The target is a gamma-butyrobetaine hydroxylase-like N-terminal domain-containing protein from Chloroflexota; the sequence shown may be only one domain of it.

Target sequence: MTAPRPKEITLDRTRRMLVVGWQDGHLSEYGWRGLRASCPCAECAGGDENMGRPPDPREFFKTDSPGPRNTLNEVGLVGNYALTLTWGDGHHAGIFNWAFLRGLCPCPQCFPSQSSV

The binder is an antibody Fv, a heavy and a light variable domain. Its residues carry the prefixes H: and L:, and residues without a prefix are always called the target's. Numbering runs sequentially along each chain as shown, not by an antibody scheme.

Starting design: VH: DVQLQESGPSLVKPSQTLSLTCSVTGDSVEDDLWSWIRKFPGNRLEYMGYVANDDTNAYNPSLKSRISITRDTSKNQYYLDLNSVTTEDTATYYCANDGGDYWGQGTLVTVSA VL: DIVLTQSPATLSVTPGNSVSLSCRASQSIKKYLHWYQQKSHESPRLLIKYAKNRESGIPSRFSGSGSGTDFTLSINSVETEDFGMYFCQQRYNLHDTFGGGTKLEIK

Predicted structure:
Amino acid sequence: MTAPRPKEITLDRTRRMLVVGWQDGHLSEYGWRGLRASCPCAECAGGDENMGRPPDPREFFKTDSPGPRNTLNEVGLVGNYALTLTWGDGHHAGIFNWAFLRGLCPCPQCFPSQSSV
Amino acid sequence: DVQLQESGPSLVKPSQTLSLTCSVTGDSVEDDLWSWIRKFPGNRLEYMGYVANDDTNAYNPSLKSRISITRDTSKNQYYLDLNSVTTEDTATYYCANDGGDYWGQGTLVTVSA
Amino acid sequence: DIVLTQSPATLSVTPGNSVSLSCRASQSIKKYLHWYQQKSHESPRLLIKYAKNRESGIPSRFSGSGSGTDFTLSINSVETEDFGMYFCQQRYNLHDTFGGGTKLEIK
């Protein structure tokens, strides 16, 4: 089963979030610091041997750290299957495919916090 | 540099509540998810649960009727309360951030009549 | 509950030789497996996140592999400071669990 595709993508500079409306009706809100911490590129993984780490929504439960590294300047499309993100420090190497991006969603429906697991 | 330190009683009687404090320095309790882990005699580790920056929890199901993990951001501390203890709760208790990068030194708690 | 089974329970090795430690999950946990080392009288130390991602400061002789249900921690050319307990931890769901551990000891 392939991940749903985005229907709408918005940069919210006031809240420092990337907002994705998906074709299945779901809404994801991603804090910029969490997206940068989750960048899948080789440099951010700590080298080629560390590539392929899975998405982890837990990164979005950490407090924002404003600065050029965590400032999202631009969102680009890669074909019909991914985004590229360009950051205030010039970093732009990460490719966030739809499955990975959906796997990062920290909302209670996608990533429930519960005391009775 | 981030440091965690457990404090609380080293001896607790059966049926009482075990209460421990983790004091965090070098980082804010608001900035991470904070966990409790215990190590039983025989070297078995058990993840107990965490508290998140929105005060939500995830608890080990075997403990869920007895456990509470809370935090106090003004004191930069978080807490473990484990109710109705038995001798099987004897363990070394660790506080840690949930990612596992920082751990306290651990505190041995003995449950004994 | 997701059960992690570590084997062997004890592994005796002469320093300089290489070893592999096994962790098997009762169901797929994709790549959400971490490895820890715990020496006597110390707190656990995170070695590997997400099956293969070595933490900063961890020597390159440590490496992780696997996905799904079968995972391996490899230590190439074991050094004397490597002896101790090794634990795997799954983080696939909110109910994290640990394996029973493997004791690495001098032969």

Every structure here is a model, and every verdict on binding comes from a computed estimate of the interface, not from an experiment.

The starting design sits over a short helix and the loops beside it. From the heavy chain, H:Leu33 and H:Asn53 rest on the target's Phe61, the backbone of H:Glu30 hydrogen-bonds to Thr63, and H:Asp98 forms a salt bridge with Arg58. From the light chain, L:Lys31, L:Tyr32 and L:Tyr50 gather around Pro54, L:Arg54 pairs with Glu49, L:Asp96 also pairs with Arg58, and L:Leu94 lies against Phe111, Ser113 and Gln114. Each round below changes the parent sequence, the best design so far.

### Round 1: L:Arg54 in CDR-L2

Problem: The mutation is L:Arg54Leu. The arginine forms a salt bridge with the target's Glu49, at the edge of the site. What happens when a greasy side chain of middling size takes its place?

Solution: The mutant is predicted to bind more weakly, so the parent sequence stays as it is. The model no longer places the binder with confidence, so no new contacts can be read. A likely reason is charge: leucine cannot pair with Glu49.

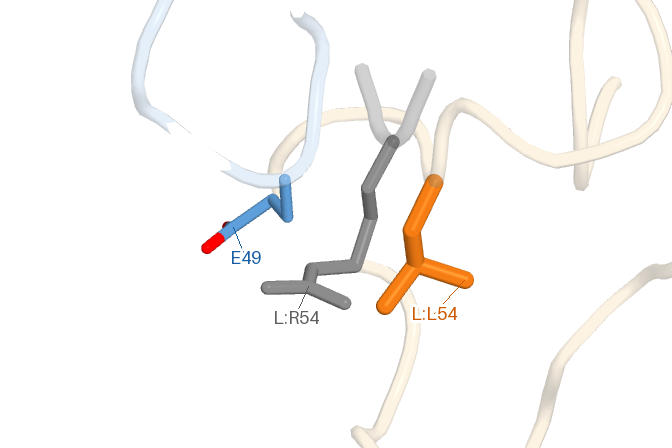
Close-up of L:Arg54Leu, with the old side chain in gray, the new one in orange and the target's Glu49 in blue. These views use one predicted model apiece and draw its polar contacts as dashes; the text goes by what most predictions agree on, which may be fewer bonds.

### Round 2: three light-chain positions near Pro54

Problem: Three mutations arrive together: L:Lys31Arg and L:Tyr32Ile in CDR-L1, and L:Tyr50Leu in CDR-L2. All three old residues touch the target's Pro54. L:Tyr32 also hydrogen-bonds to the backbone of Pro55, and L:Tyr50 to Asp56. Does the cluster survive without its two tyrosines?

Solution: The modelled interface deteriorates, and the parent sequence is kept. Again the placement is too uncertain to show what the new residues touch. Losing two aromatic, hydrogen-bonding side chains may well be part of the cause, but the three changes are not separated here.

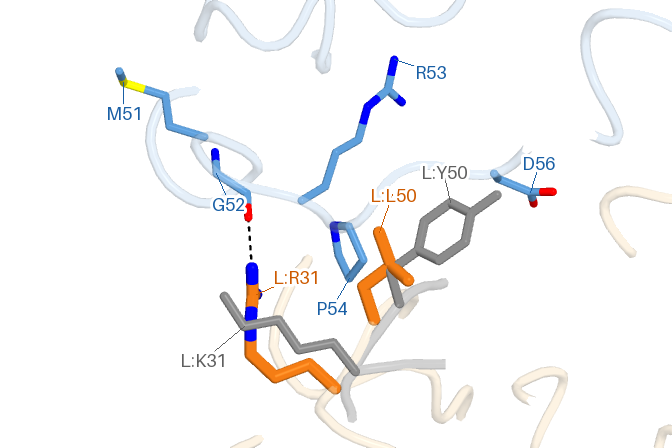
Close-up of L:Tyr50Leu and L:Lys31Arg, with the target's Met51, Gly52, Arg53, Pro54 and Asp56.

### Round 3: L:Asp96 in CDR-L3

Problem: The mutation is L:Asp96Glu. The aspartate holds the target's Arg58 in a salt bridge. Glutamate has the same charge on a side chain one carbon longer. Does the extra length matter?

Solution: This one is predicted to be advantageous, and L:Glu96 joins the parent sequence. The salt bridge with Arg58 remains. Across the interface, H:Leu33 and H:Asp98 now also reach Lys62, and H:Asp98 forms a salt bridge with it. The longer acid may let the two chains settle slightly differently, though the contacts do not prove that link.

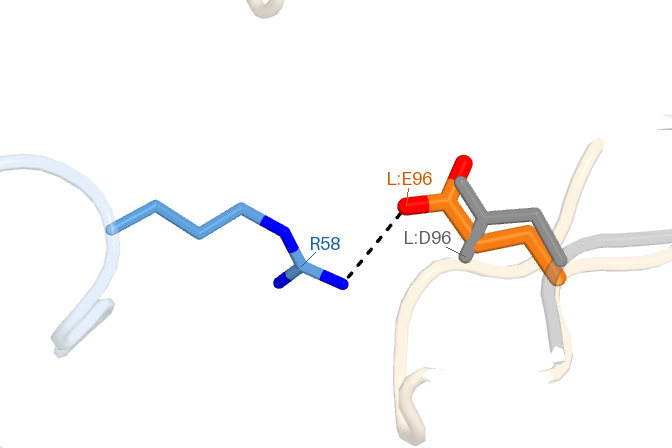
Close-up of L:Asp96Glu beside the target's Arg58.

### Round 4: H:Glu30 in CDR-H1

Problem: The mutation is H:Glu30Asn. The glutamate meets the target's Thr63 through a hydrogen bond made by its backbone. How much does the side chain count?

Solution: Very little, it seems: the change is predicted to be harmless but brings no gain, so the parent sequence keeps H:Glu30. Asparagine makes the same backbone hydrogen bond. H:Asn53 gains a hydrogen bond to Thr63, while H:Leu33 loses its contact with Lys62. Since the main contact comes from the backbone, a change of side chain would be expected to cost little.

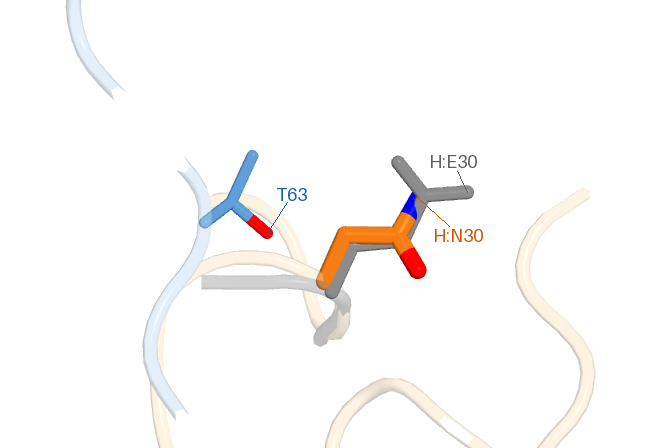
Close-up of H:Glu30Asn beside the target's Thr63.

### Round 5: H:Asn57 in CDR-H2

Problem: The mutation is H:Asn57Thr. The asparagine sits at the rim, with only marginal contact to the target's Gln114. Can a smaller polar residue change anything from there?

Solution: The swap is predicted to be tolerated, with no real difference from the parent sequence, which stays unchanged. Threonine grazes Ser115 instead of Gln114. One faint polar contact replaces another, which fits the flat result.

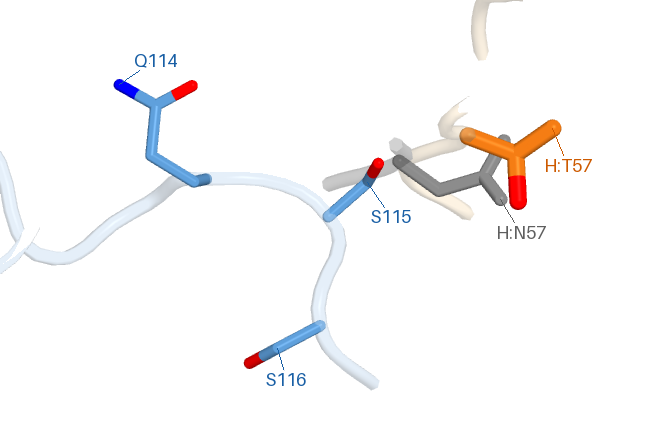
Close-up of H:Asn57Thr near the target's Gln114, Ser115 and Ser116.

### Round 6: H:Leu33, L:Lys31 and L:Leu94

Problem: Three mutations are made at once: H:Leu33Phe in CDR-H1, L:Lys31Asn in CDR-L1 and L:Leu94Arg in CDR-L3. H:Leu33 lies on the target's Phe61 and Lys62, L:Lys31 touches Pro54, and L:Leu94 touches Phe111. Is the combination a step up or a step down?

Solution: A large predicted loss follows, and none of the three is carried forward. The model gives no reliable placement, so the new side chains cannot be assigned contacts. Bulk at H:33, the lost charge at L:31 or the new charge at L:94 could each be involved, and this round alone cannot say which.

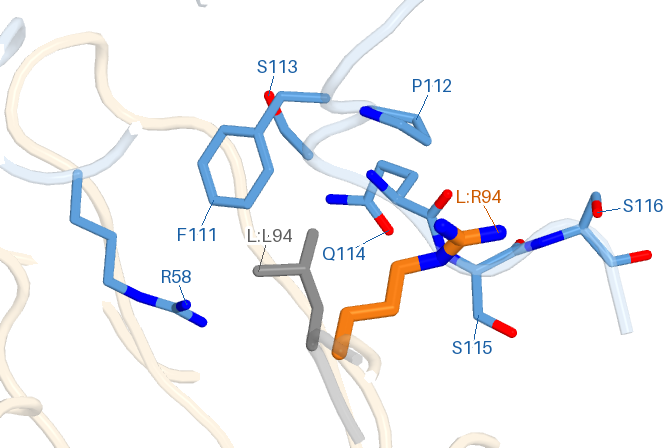
Close-up of L:Leu94Arg, with the target's Arg58, Phe111, Pro112, Ser113, Gln114, Ser115 and Ser116.

### Round 7: L:Leu94 in CDR-L3, alone

Problem: L:Leu94Arg returns as a single mutation on the same parent sequence, where the leucine touches the target's Phe111. Is arginine itself a burden at this position?

Solution: Far from it. The modelled interface improves greatly, and L:Arg94 enters the parent sequence. The large loss in the previous round must therefore involve H:Leu33Phe, L:Lys31Asn or their combination with this change. The binder shifts on the target, and L:Arg94 now lies along Phe61, Phe111, Pro112 and Ser113. Its side chain hydrogen-bonds to the backbone of Pro106 and Phe111, and its backbone pairs with that of Pro112. L:Asn93 reaches Gln114, while H:Asp98 gives up its salt bridge with Lys62. A long, polar side chain probably suits this loop better than a short, greasy one.

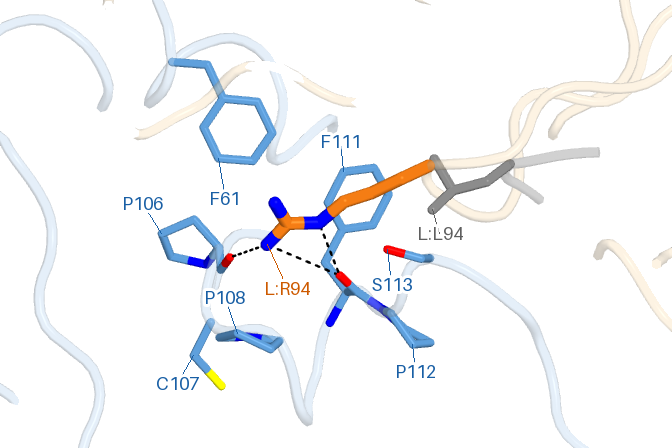
Close-up of L:Leu94Arg, with the target's Phe61, Pro106, Cys107, Pro108, Phe111, Pro112 and Ser113.

### Round 8: H:Leu33 in CDR-H1

Problem: The mutation is H:Leu33Thr. In the shifted parent, the leucine rests on the target's Arg58, Phe61 and Lys62. Can a smaller, more polar residue do the same work?

Solution: It is predicted to be severely damaging, and H:Leu33 stays. Threonine keeps only a marginal touch on Phe61. The salt bridges from H:Asp98 to Arg58 and from L:Arg91 to Asp56 also disappear, though L:Tyr50 gains contact with Asp56. The likely reason is lost hydrophobic surface against Phe61.

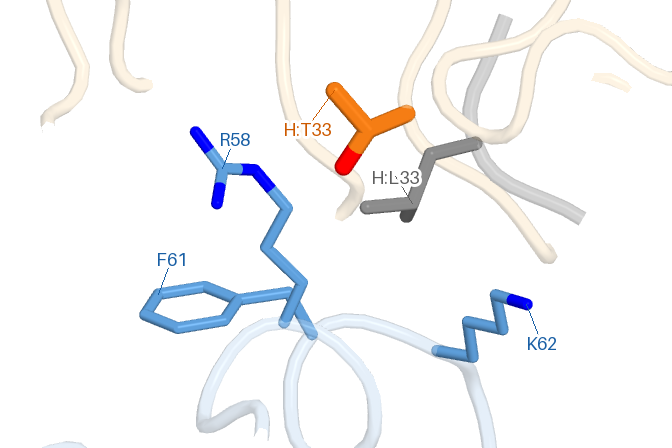
Close-up of H:Leu33Thr, with the target's Arg58, Phe61 and Lys62.

### Round 9: H:Thr56 in CDR-H2

Problem: The mutation is H:Thr56Asn. The threonine has no lasting contact with the target. Is there anything to be won at a position that is idle?

Solution: The asparagine mutant is predicted to bind more tightly, and it becomes the new parent sequence. H:Asn56 now lies against the target's Phe61. Its somewhat longer side chain may be what lets it join the heavy-chain residues already around that ring.

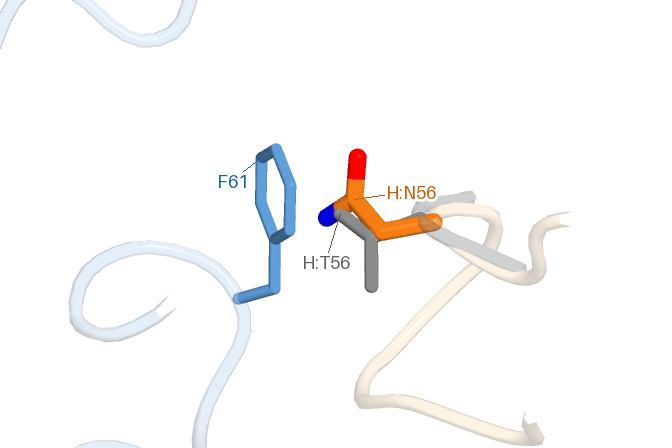
Close-up of H:Thr56Asn beside the target's Phe61.

### Round 10: L:Tyr50 in CDR-L2

Problem: The mutation is L:Tyr50His. The tyrosine lies against the target's Arg53 and Pro54. Will a smaller aromatic ring serve?

Solution: It is predicted to be harmless, neither gain nor loss, and the parent sequence keeps tyrosine. Histidine still touches Pro54 but no longer Arg53, while L:Lys31 picks up a hydrogen bond to the backbone of Gly52. Keeping a ring against the proline may be enough to hold the level.

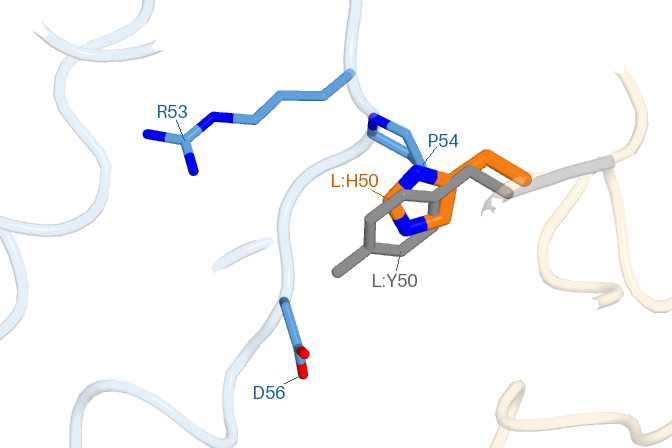
Close-up of L:Tyr50His, with the target's Arg53, Pro54 and Asp56.

### Round 11: L:Arg94 in CDR-L3

Problem: The mutation is L:Arg94Lys. The arginine spans the target's Phe61, Phe111, Pro112 and Ser113, and its side chain hydrogen-bonds to the backbone of Pro106 and Phe111. Does the position need arginine, or just a long, positive chain?

Solution: Lysine is tolerated in the prediction, level with the parent sequence, which keeps arginine. It holds all four packing contacts and the backbone pairing with Pro112, but loses the side-chain hydrogen bonds. L:Asn93 gains one to Ser115, and L:Glu96 no longer lies against Arg58. Length and positive charge, shared by both residues, seem to matter more than those particular hydrogen bonds.

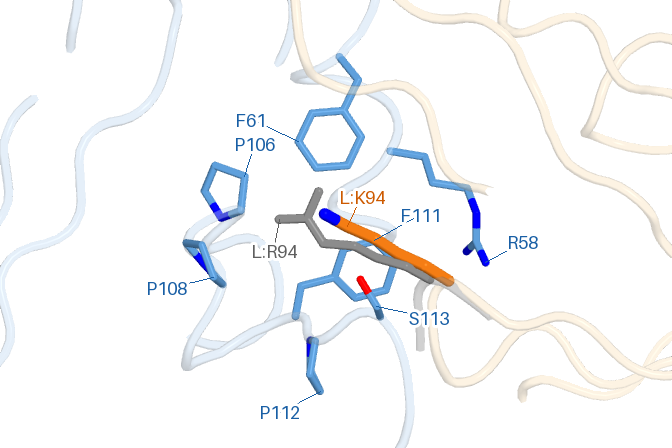
Close-up of L:Arg94Lys, with the target's Arg58, Phe61, Pro106, Pro108, Phe111, Pro112 and Ser113.

### Round 12: L:Asn53 in CDR-L2

Problem: The mutation is L:Asn53Ile. The asparagine only grazes the target's Glu49, Asn50 and Arg53. What does a bulkier, hydrophobic residue do here?

Solution: No change of note is predicted, and the parent sequence stands. Isoleucine sits more firmly against Asn50 and Arg53, L:Tyr50 gains a hydrogen bond to Asp56, and L:Asn93 gains one to Ser115. These extras do not lift the prediction; greasy contact with polar neighbours may be worth little.

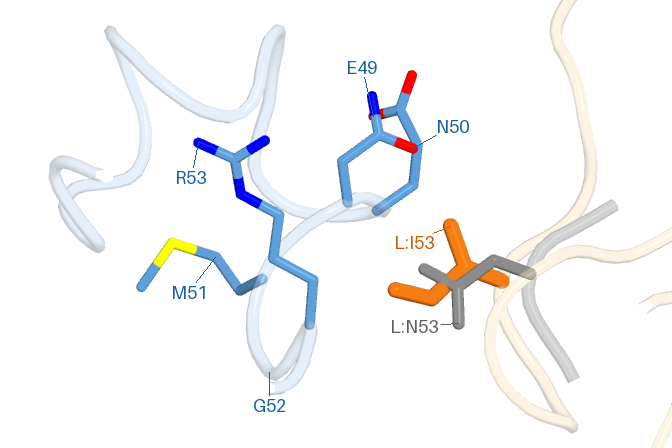
Close-up of L:Asn53Ile, with the target's Glu49, Asn50, Met51, Gly52 and Arg53.

### Round 13: L:Arg91 in CDR-L3

Problem: The mutation is L:Arg91Ile. The arginine forms a salt bridge with the target's Asp56 and hydrogen-bonds to Arg58 through its backbone, yet its own positive charge lies close to that of Arg58. Which way does the balance tip when the charge goes?

Solution: Neither way: the swap is predicted to be harmless, and the parent sequence keeps L:Arg91. The backbone hydrogen bond survives, the salt bridge goes, and L:Lys31 now reaches Gly52 and Pro54. Losing an attraction and a repulsion together could leave the total unchanged.

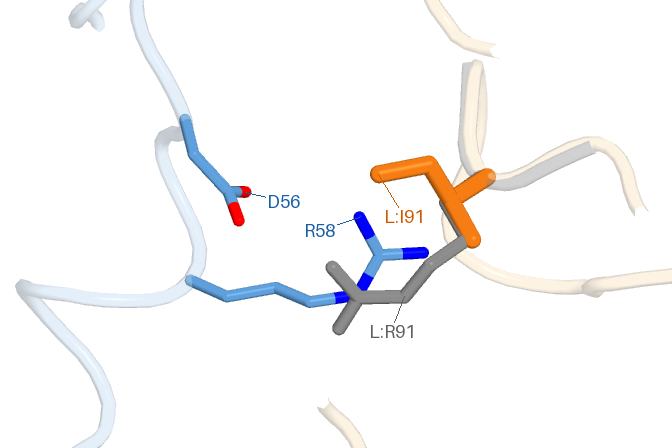
Close-up of L:Arg91Ile, with the target's Asp56 and Arg58.

### Round 14: H:Tyr50, L:Asn53 and L:Tyr92

Problem: Three mutations come together: H:Tyr50Arg in CDR-H2, L:Asn53Val in CDR-L2 and L:Tyr92Asp in CDR-L3. Each old residue has only slight contact: H:Tyr50 with the target's Phe61, L:Asn53 with Glu49, Asn50 and Arg53, and L:Tyr92 with Phe111. Are such lightly engaged positions free to change?

Solution: Not in this combination, which is predicted to be strongly harmful; the parent sequence is unchanged. H:Arg50 lies on Phe61 but brings its positive charge near Arg58. L:Val53 touches only Asn50, and L:Asp92 still grazes Phe111. The like charges at Arg58 are a plausible cause, but the round does not isolate them.

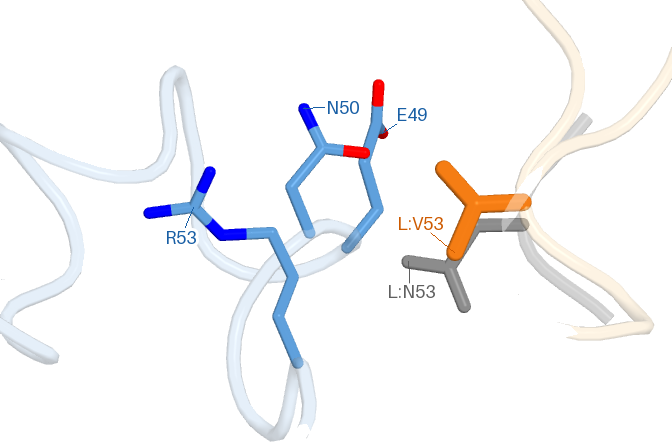
Close-up of L:Asn53Val, with the target's Glu49, Asn50 and Arg53.

### Round 15: L:Tyr92 in CDR-L3

Problem: The mutation is L:Tyr92Thr. The tyrosine makes slight contact with the target's Phe111. Is its ring needed?

Solution: Apparently not. Threonine is predicted to be tolerated, about equal to the parent sequence, which keeps tyrosine. The contact with Phe111 is just as slight as before, so there is little to lose.

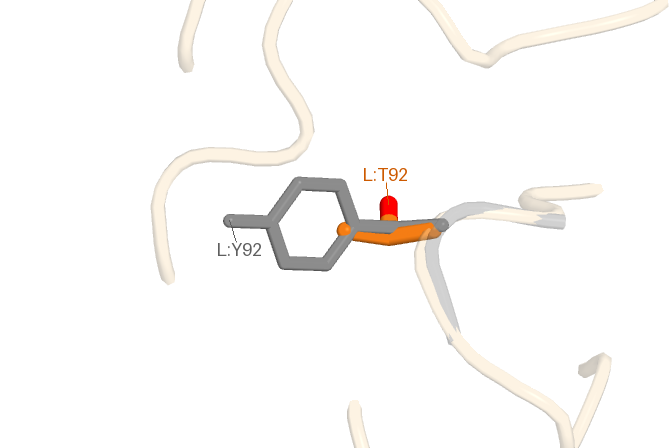
Close-up of L:Tyr92Thr, where no target residue is close enough to be drawn.

### Round 16: H:Asp31, L:Tyr50 and L:Tyr92

Problem: The mutations are H:Asp31Tyr in CDR-H1, L:Tyr50Trp in CDR-L2 and L:Tyr92Leu in CDR-L3. H:Asp31 grazes the target's Lys62, L:Tyr50 lies on Arg53 and Pro54, and L:Tyr92 grazes Phe111. Do two larger aromatics and a leucine help or hinder?

Solution: A predicted gain results, and all three enter the parent sequence. H:Tyr31 rests on Thr63, L:Trp50 covers Arg53, Pro54 and Asp56, and L:Leu92 still only grazes Phe111. There is a cost: H:Asp98 loses its salt bridge with Arg58 and lies near the acidic Asp56 and Glu59. The added aromatic surface may outweigh this, but the share of each mutation is unknown.

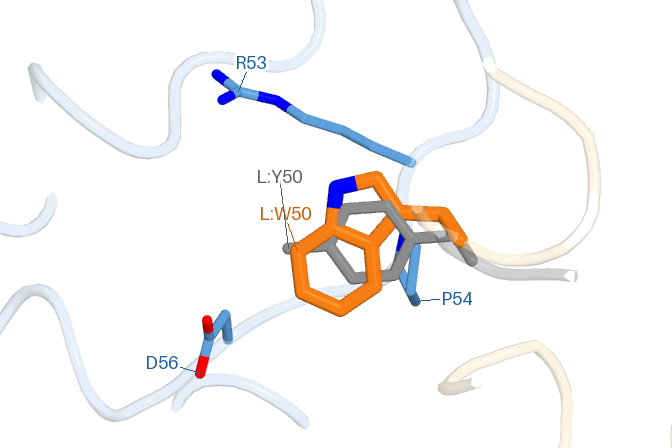
Close-up of L:Tyr50Trp, with the target's Arg53, Pro54 and Asp56.

### Round 17: H:Tyr31 in CDR-H1

Problem: The mutation is H:Tyr31Phe, which removes only a hydroxyl group. The tyrosine rests on the target's Thr63. Does that hydroxyl earn its place?

Solution: The prediction barely moves, so the change counts as harmless and the parent sequence keeps tyrosine. Phenylalanine makes the same contact with Thr63, which suggests that the ring, not the hydroxyl, does the work.

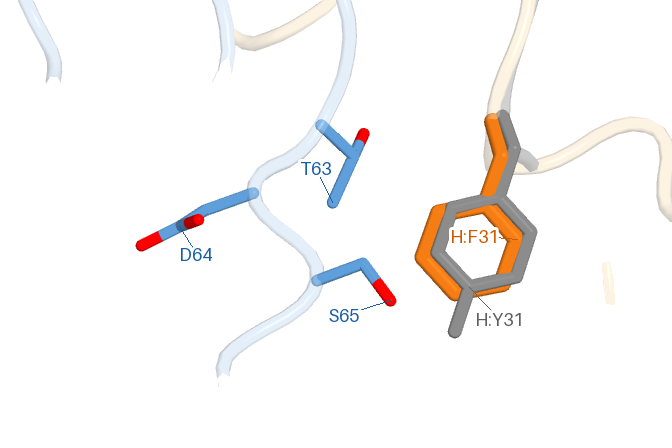
Close-up of H:Tyr31Phe, with the target's Thr63, Asp64 and Ser65.

### What this target wants from a binder

The best design is the parent sequence from round 16, carrying L:Asp96Glu, L:Leu94Arg, H:Thr56Asn, H:Asp31Tyr, L:Tyr50Trp and L:Tyr92Leu. It is predicted to bind far more tightly than the starting design.

Final design: VH: DVQLQESGPSLVKPSQTLSLTCSVTGDSVEYDLWSWIRKFPGNRLEYMGYVANDDNNAYNPSLKSRISITRDTSKNQYYLDLNSVTTEDTATYYCANDGGDYWGQGTLVTVSA VL: DIVLTQSPATLSVTPGNSVSLSCRASQSIKKYLHWYQQKSHESPRLLIKWAKNRESGIPSRFSGSGSGTDFTLSINSVETEDFGMYFCQQRLNRHETFGGGTKLEIK

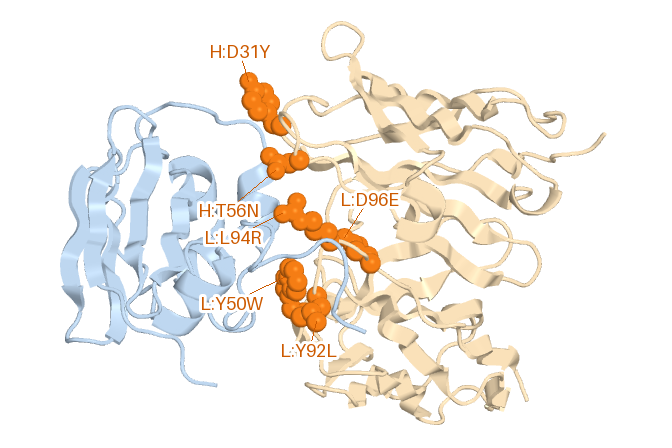
The whole final complex, with the target in pale blue, the binder in pale orange, and the side chains that differ from the start as orange spheres.

The predictions favor a binder that surrounds the target's Phe61. H:33 wants a leucine: threonine is severely damaging, and phenylalanine appears only in a failed combination. H:56 gains from asparagine. At L:94, beside Phe111 and Pro112, a long, positive side chain is favored, and lysine serves about as well as arginine. At L:96, an acid should face Arg58, with glutamate preferred to aspartate.

Around Pro54, an aromatic at L:50 looks suitable. Histidine matches tyrosine, and tryptophan belongs to a winning trio, though its own share is unproven. An aromatic at H:31 is equally plausible beside Thr63, with or without a hydroxyl.

H:30, H:57, L:53, L:91 and L:92 accept at least some single changes without predicted loss, so they offer freedom more than leverage. L:Arg54 mattered in the starting pose, but its salt bridge with Glu49 is absent from the final model, so its present value is unclear. What to avoid is shrinking the hydrophobic contact at H:33 and, more tentatively, placing a new positive charge at H:50 near Arg58 or stripping the aromatics around Pro54.